Fitting a nanobody to a Leptospira anti-sigma factor antagonist

On the anti-sigma factor antagonist from Leptospira, helices and their adjoining loops form a patch of leucine, isoleucine and methionine, bordered by polar and charged side chains. This is the surface our nanobody is modelled to cover. Every structure and every effect on binding described here is inferred by computation, not observed in an experiment.

The target sequence: MEITVQDDIHIIKIAGSILQSDSEELDRNLSEHNFDPSPKIIIDLTEVNHICSTALGIIVSYKKKFKSAEGDIIIVINDEDLLQLFEITMLDKVFKIVPNIEDAFDEFKLNP

The starting nanobody: QLQLVESGGGLVQAGGSLRLSCTASGSTDIMGWFRQGPGKEREFVASIDVGSGITYYADSVKGRFTISRDNAKNTLYLQMNSLKSEDTAVYYCAAVTIGDDGLISLHWGKGTRVTVSS

The predicted pose of the binder on its target:
């Protein structure tokens, strides 16, 4: 997991399989990162193969936290299988999903 | 291995109705329907959370299609009304399972063909 900041937007890049054993590290890395008070977050899942339910639950909990602070999370997915997983589970109604990182930056520009 | 078996596809005239069924061989957490029209990518149609019964629909089918499930028969249904030619597609049953390790798996049936003629 890699976290970078560009234009006051925090980019979280995840790769490979996010297993149950990886979920504690995900939560720890997010909890220890110094976000802005109203953070704008991009979660880049373009290199993710598999994800566990605990990891999804962690991401949903941070969406709630950041949204309550007038921030938000945008998710980048370009893999059709992962997109279909988000669609059938209704997570595409929880998160704004875009196909590439440039669209995620554009979305935040439209809703500053 | 979870098995999903669709049935109910066929030829129907525009404005008509058709009901699809999908029987699952085991427990599922979410079930739903996708479809793939000629020369198009597979697109989401509808889903139902098996436990809560909450349903979700693509905008293109809202008000015309109804997803439901018979828990006793482990069977998913899609009632399709007011069919249009653009509804012509192979309809795939899909299911989500959460394994013992928490991994989320998406399973697919083989599909059932629906053709809407004018």
């Amino acid at each position: 997991m890699e976290i970078t900041v560009q234009d006051d937007i925090h980019i979280i890049k995840i790769a490979g399989s996010i297993l149950q054993s990886d979920s504690e590290e995900l939560d720890r890395n997010l909890s220890e990162h110094n976000f802005d008070p109203s953070p704008k977050i991009i979660i880049d899942l373009t290199e993710v193969n598999h994800i566990c339910s605990t990891a999804l639950g962690i991401i949903v909990s941070y969406k709630k936290k950041f949204k309550s602070a007038e921030g938000d999370i945008i998710i980048v997915i370009n893999d059709e299988d992962l997109l279909q997983l988000f669609e059938i589970t209704m997570l595409d109604k929880v998160f704004k999903i875009v196909p590439n990182i440039e669209d995620a930056f554009d979305e935040f520009k439209l809703n500053p | 291995q979870l098995q999903l078996v669709e049935s109910g596809g066929g030829l129907v005239q525009a404005g008509g109705s058709l009901r699809l069924s999908c029987t699952a061989s085991g427990s599922t957490d979410i079930m739903g329907w996708f479809r793939q029209g000629p020369g198009k990518e597979r697109e989401f149609v509808a889903s139902i959370d098996v436990g809560s019964g909450i349903t979700y629909y693509a905008d293109s089918v809202k008000g015309r299609f109804t997803i439901s499930r018979d828990n006793a028969k482990n069977t998913l249904y899609l009632q399709m009304n007011s069919l249009k030619s653009e509804d012509t597609a192979v309809y795939y049953c899909a299911a989500v399972t959460i394994g013992d390790d928490g991994l989320i798996s998406l399973h697919w049936g083989k599909g059932t063909r629906v053709t809407v003629s004018s």

Numbering runs sequentially along each chain, with no antibody scheme. At the start, binder residues Ile30, Phe34, Phe44, Ser47, Val96 and Leu106 gather around the target's helical Ile88, while Gly102 and Ile104, in the binder's third hypervariable loop (CDR3), meet the region around target Ser53. Each variant is built on and compared with the baseline, the best design so far.

What happens when the binder has tyrosine 56 changed to asparagine and alanine 94 to phenylalanine? The modelled interface deteriorates sharply. Tyr56 lay against target Met90 and Lys93, Ala94 grazed Ile88, and the variant has no reliable pose. Lost aromatic packing or crowding near Ile88 could be responsible.

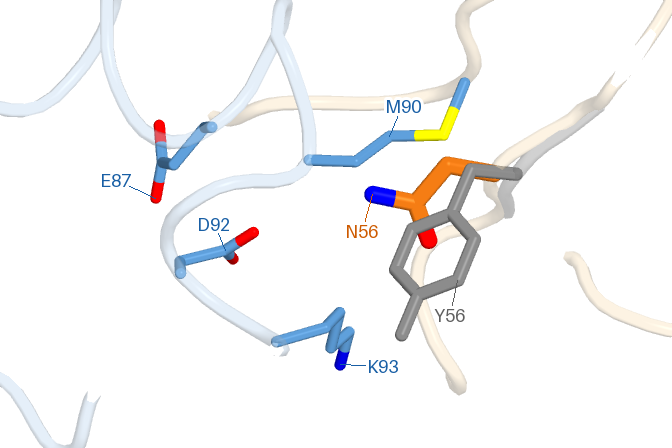
Tyrosine 56 to asparagine, laid onto the earlier pose, with the old side chain gray, the new one orange and target Glu87, Met90, Asp92 and Lys93 blue. Dashes in these pictures mark polar contacts in a single prediction; the text counts only contacts that most of the models share.

How about serine 47 to leucine with isoleucine 54 to leucine? The pair is strongly disfavored by the calculation. Ser47 touched target Ile88 and hydrogen-bonded to its backbone, while Ile54 only brushed Met90. A leucine side chain cannot make that bond, though without a trustworthy model of the complex this remains a guess at the cause.

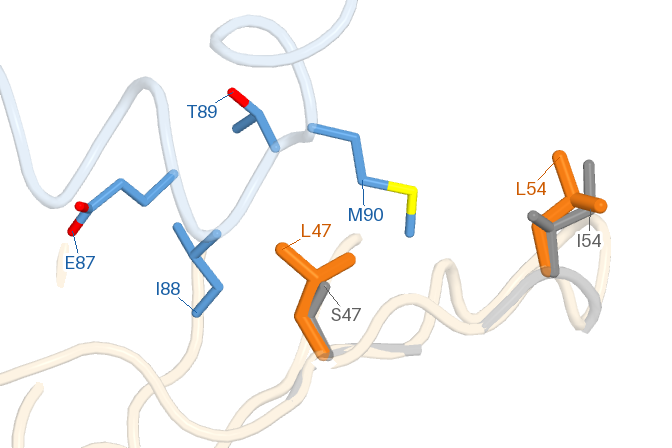
Serine 47 and isoleucine 54 to leucine, laid onto the earlier pose beside target Ile88 and Met90.

Does serine 52 to aspartate matter? It is predicted to be highly deleterious, leaving no convincing binding mode. Binder Ser52 had no stable contact with the target, so the contacts do not explain this result.

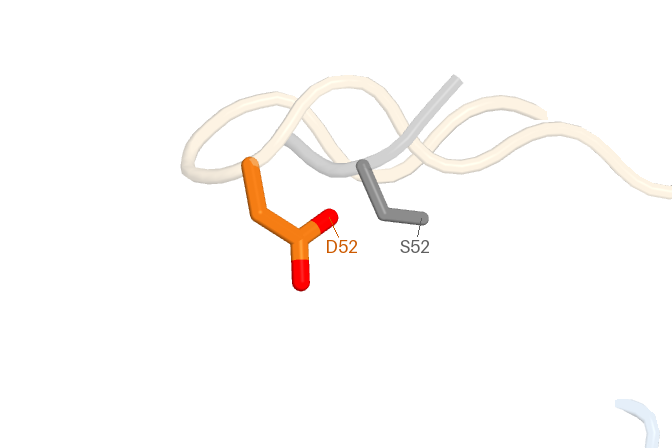
Serine 52 to aspartate, with no target residue near enough to draw.

What comes of glycine 32 to tyrosine, tyrosine 56 to tryptophan and valine 96 to tyrosine? The calculation heavily disfavors them and cannot place the binder with confidence. Gly32 skimmed target Ile88, Val96 rested on it, and Tyr56 met Met90 and Lys93. There may be too little room for new rings around Ile88.

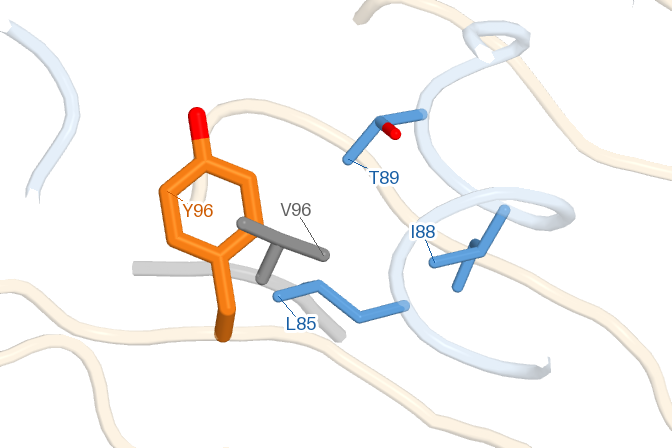
Valine 96 to tyrosine, laid onto the earlier pose near target Leu85, Ile88 and Thr89.

And isoleucine 30 to tyrosine with serine 47 to lysine? The modelled interface deteriorates greatly, and no dependable pose emerges. Ile30 had fitted against target Ile88 and Thr89, and Ser47 had bonded to the Ile88 backbone. Both substitutions add bulk where space is probably tight.

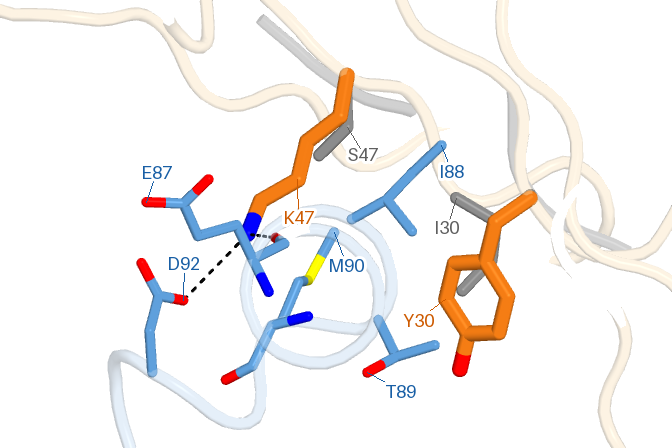
Serine 47 to lysine and isoleucine 30 to tyrosine, near target Ile88, Thr89 and Met90.

How do serine 47 to phenylalanine, threonine 55 to aspartate and aspartate 101 to serine fare? Together they are predicted to be very deleterious, with the binder's placement uncertain. Thr55 and Asp101 had only glancing contact with target Met90 and Gln20, respectively. Replacing Ser47's hydrogen-bonding hydroxyl with a ring is a plausible cause, but it is not isolated.

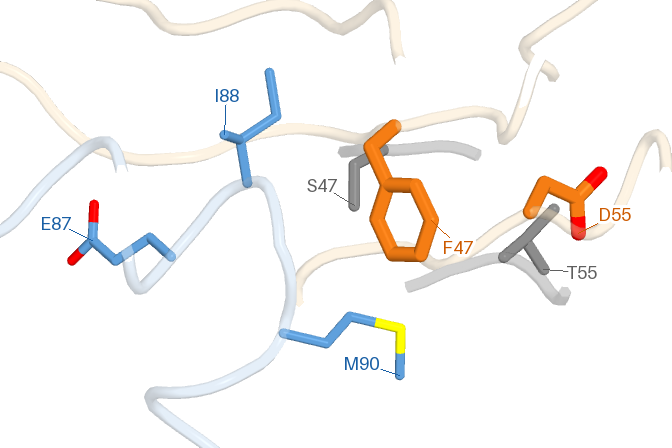
Serine 47 to phenylalanine and threonine 55 to aspartate, with target Glu87, Ile88 and Met90.

What does aspartate 100 to histidine do? It is predicted to be neutral, and the baseline stays. Neither side chain holds a steady target contact. Binder Ile98 loses its contact with target Ser53, apparently at little cost.

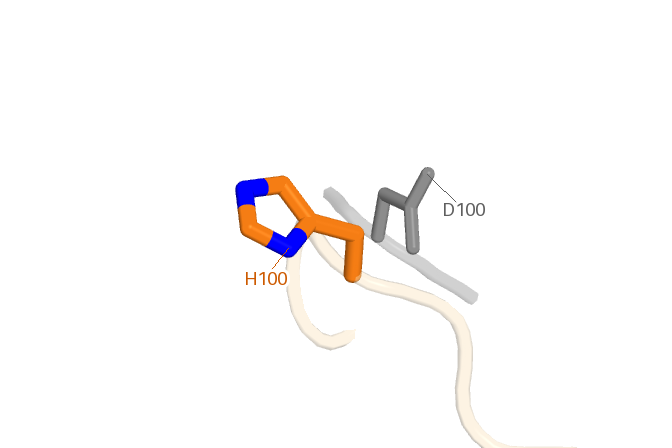
Aspartate 100 to histidine, with no target residue within drawing range.

What about tyrosine 56 to tryptophan alone? The modelled interface is about as good as before, so the substitution is not kept. Tyrosine covered target Met90 and Lys93, whereas tryptophan covers Ile88, Thr89 and Met90 and hydrogen-bonds to the Ile88 backbone. This looks like an even trade, and suggests that the earlier tryptophan variant suffered from the tyrosines at 32 or 96, or from the combination.

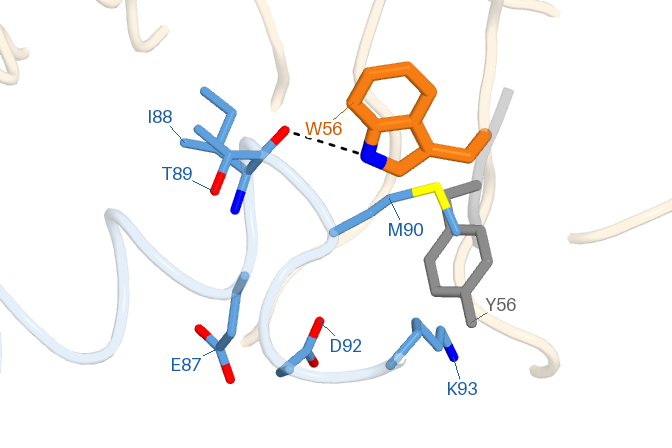
Tyrosine 56 to tryptophan, beside target Ile88, Thr89, Met90 and Lys93.

What follows from leucine 103 to phenylalanine with isoleucine 104 to leucine? The modelled interface improves, and this becomes the baseline. Leu103 only brushed target Leu19, Ile51 and Cys52, but Phe103 settles against them and reaches Ser17, Ile18 and His50. Leu104 keeps its predecessor's packing with target Cys52, Ser53, Leu56 and Leu85 and adds a main-chain hydrogen bond to the Ile51 backbone. Broader coverage of these loops and the backbone pairing could each contribute.

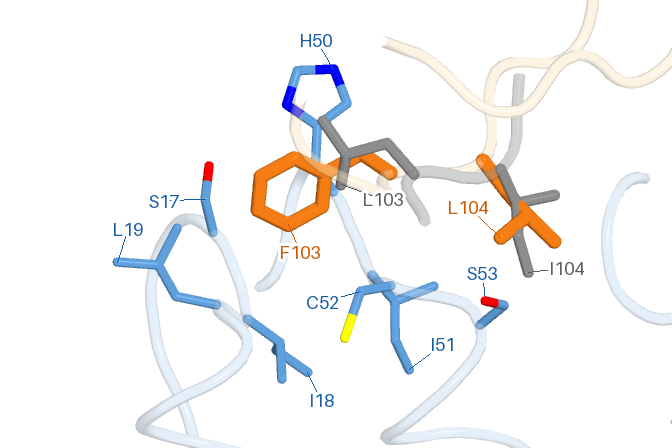
Isoleucine 104 to leucine and leucine 103 to phenylalanine, with target Ser17 to Leu19 and His50 to Ser53.

How does serine 47 to tyrosine with phenylalanine 103 to tyrosine compare? It is strongly disfavored by the calculation, and the binder adopts a different pose. Tyr47 gives up the bond to target Ile88 and lies against Met90, Lys93 and Val94, while Tyr103 leaves the loop patch for Ser53. Either substitution might drive the shift.

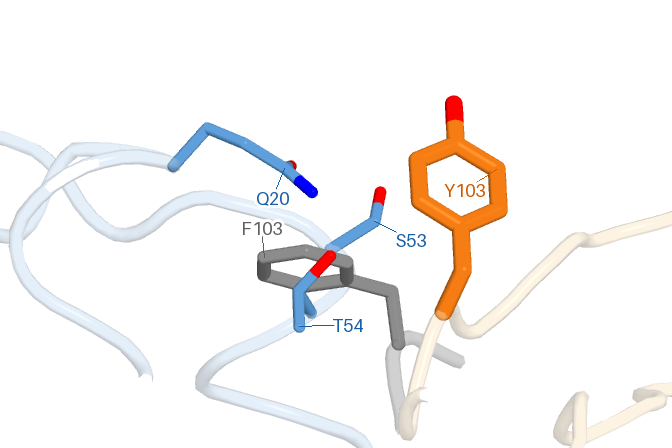
Phenylalanine 103 to tyrosine, with the old binder laid onto the new pose near target Gln20, Ser53 and Thr54.

Does serine 105 to arginine change anything? It is predicted to be beneficial and joins the baseline. Neither residue makes a lasting target contact, so the contacts offer no explanation.

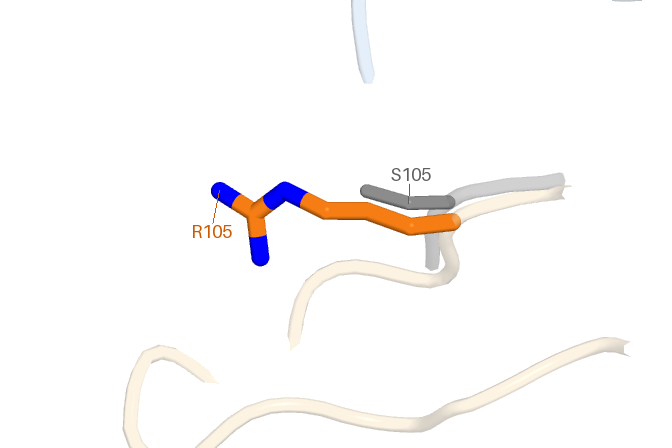
Serine 105 to arginine, with no target residue close enough to show.

What of serine 47 to lysine, phenylalanine 103 to arginine and leucine 106 to isoleucine? The modelled interface deteriorates severely. Positions 47 and 106 both lose target Ile88, with Lys47 touching Met90 instead, and Arg103 retains only Leu19 and His50. Among other shifts, binder Asp101 gains a backbone hydrogen bond with target Gln20 while Leu104 loses target Leu56. Thinner hydrophobic packing probably outweighs the gains.

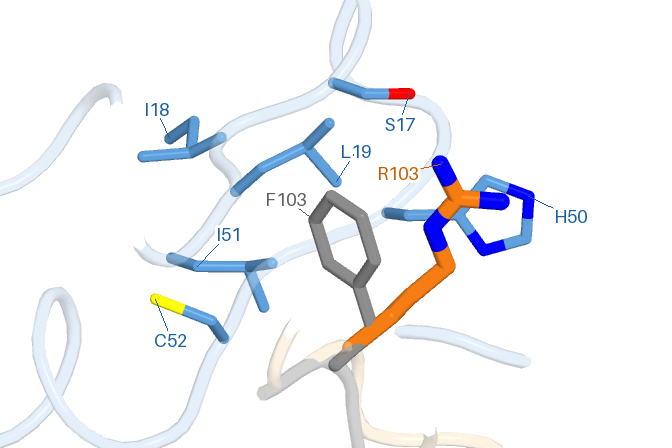
Phenylalanine 103 to arginine, beside target Ser17 to Leu19 and His50 to Cys52.

Where do alanine 94 to valine and valine 96 to methionine lead? They are predicted to be strongly deleterious. Val94 meets target Ile88 more fully than alanine did, but Met96 exchanges Leu85 and Ile88 for Thr89. Binder Phe34 and Phe44 also lose Ile88, and Leu104 loses target Cys52. The extra volume seems to disturb the cluster around Ile88.

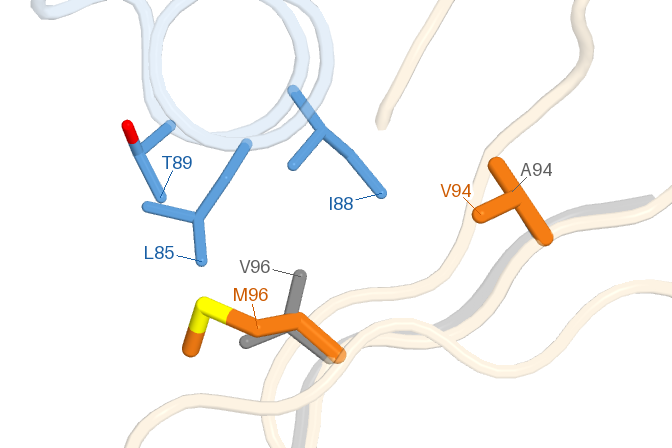
Valine 96 to methionine and alanine 94 to valine, with target Leu85, Ile88 and Thr89.

What is the effect of serine 47 to arginine, glycine 102 to isoleucine and phenylalanine 103 to serine? The calculation disfavors this variant by a wide margin. Arg47 still bonds to the target's Ile88 backbone, and Ile102 keeps the backbone bond with Ser53 while reaching Gln20. Ser103, however, contacts only target His50, albeit with a hydrogen bond, and Leu104 loses Cys52. Reduced loop coverage is a likely contributor.

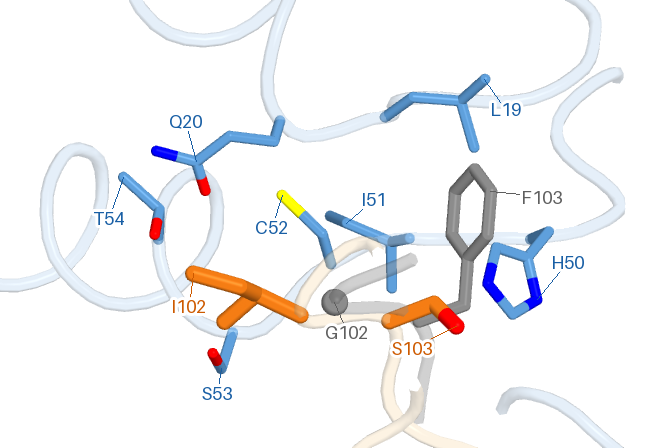
Phenylalanine 103 to serine and glycine 102 to isoleucine, near target Leu19, Gln20, His50 and Ser53.

How about threonine 28 to valine, aspartate 100 to histidine and phenylalanine 103 to leucine? The set is favored by the calculation, and all three carry forward. Positions 28 and 100 have no steady target contact before or after. Leu103 gives up target Ser17 and Ile18 but holds Leu19, His50, Ile51 and Cys52, more closely than it did at the start. An aromatic ring thus appears unnecessary, though the contacts do not reveal the source of the gain.

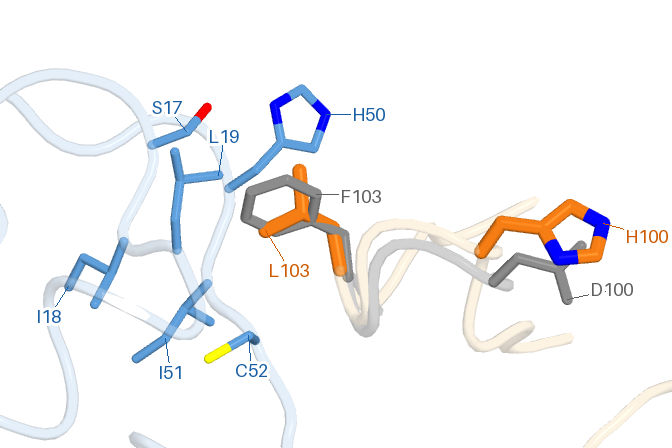
Phenylalanine 103 to leucine and aspartate 100 to histidine, with target Ser17 to Leu19 and His50 to Cys52.

What does isoleucine 30 to valine bring? The predicted effect is neutral, and isoleucine stays. The shorter side chain keeps target Ile88 but loses Thr89, which binder Val96 picks up. Binder Ile54 also gains target Met90, and Tyr56 hydrogen-bonds to target Asp92, perhaps compensating.

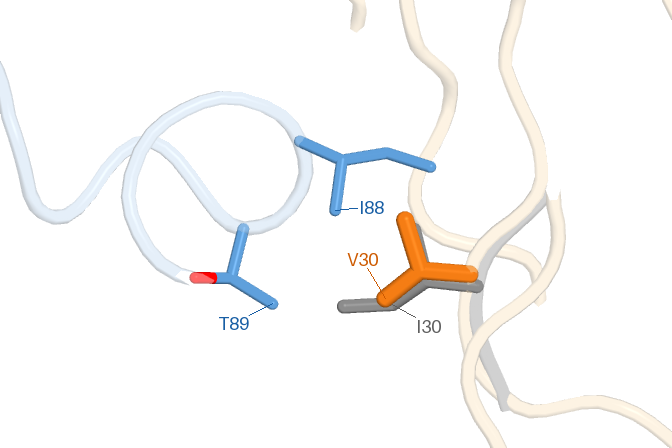
Isoleucine 30 to valine, beside target Ile88 and Thr89.

And arginine 105 to alanine? The modelled interface deteriorates, so arginine stays. In the baseline Arg105 just grazes target His50, while alanine makes no steady contact. So faint a touch explains little, but arginine's advantage over both serine and alanine might reflect its length or charge.

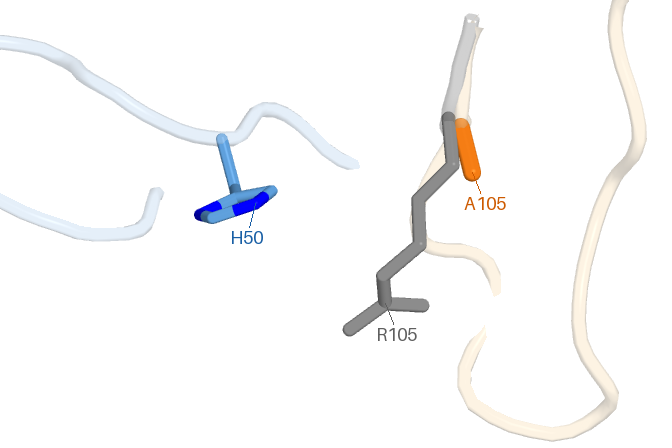
Arginine 105 to alanine, near target His50.

What happens with serine 47 to glutamate and leucine 103 to threonine? The pair is predicted to be deleterious and is not kept. Glu47 touches target Ile88 and Met90 without the backbone hydrogen bond, while Thr103 meets the same residues as leucine. Binder Asp101 gains contacts with target Leu19 and Gln20, and Arg105 with His50. These may not offset the missing bond or threonine's smaller nonpolar surface.

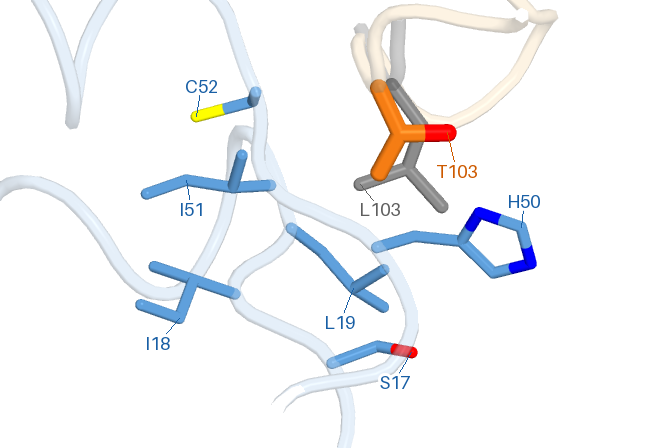
Leucine 103 to threonine, with target Ser17 to Leu19 and His50 to Cys52.

The best design overall carries threonine 28 to valine, aspartate 100 to histidine, isoleucine 104 to leucine and serine 105 to arginine, with position 103 back at leucine. The calculation strongly favors it over the start and models its interface with confidence.

Its sequence: QLQLVESGGGLVQAGGSLRLSCTASGSVDIMGWFRQGPGKEREFVASIDVGSGITYYADSVKGRFTISRDNAKNTLYLQMNSLKSEDTAVYYCAAVTIGHDGLLRLHWGKGTRVTVSS

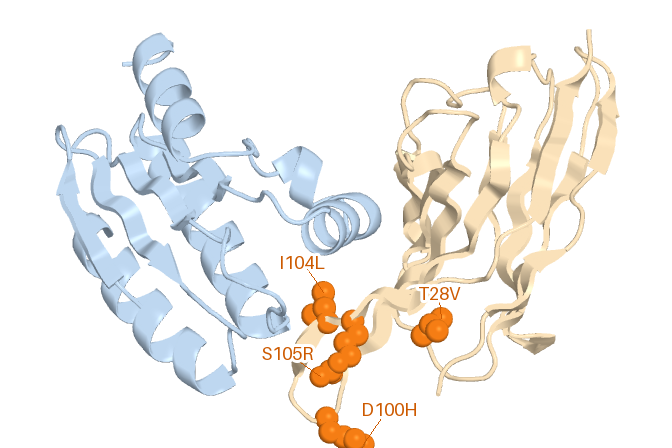
The final complex, with the target pale blue, the binder pale orange and side chains that differ from the start as orange spheres.

The predictions favor a binder that encloses target Ile88 with hydrophobic side chains: isoleucine or valine at 30, Phe34, Phe44, Val96 and Leu106, with Trp108 alongside on target Gln84. They favor keeping the small Ser47 and its bond to the Ile88 backbone. Every variant replacing it fares worse, although none changes it alone. At 56, either tyrosine or tryptophan serves to cover target Met90.

In CDR3, the predictions favor Gly102 and Leu104 pairing with the backbone of target Ser53 and Ile51, and leucine or phenylalanine at 103 against Leu19 and His50 to Cys52. Arginine is preferred at 105 for less clear reasons. They argue against aspartate at binder position 52 and, on the evidence of combined substitutions, against polar residues at 103 and added bulk at 32, 94 and 96, close to target Ile88.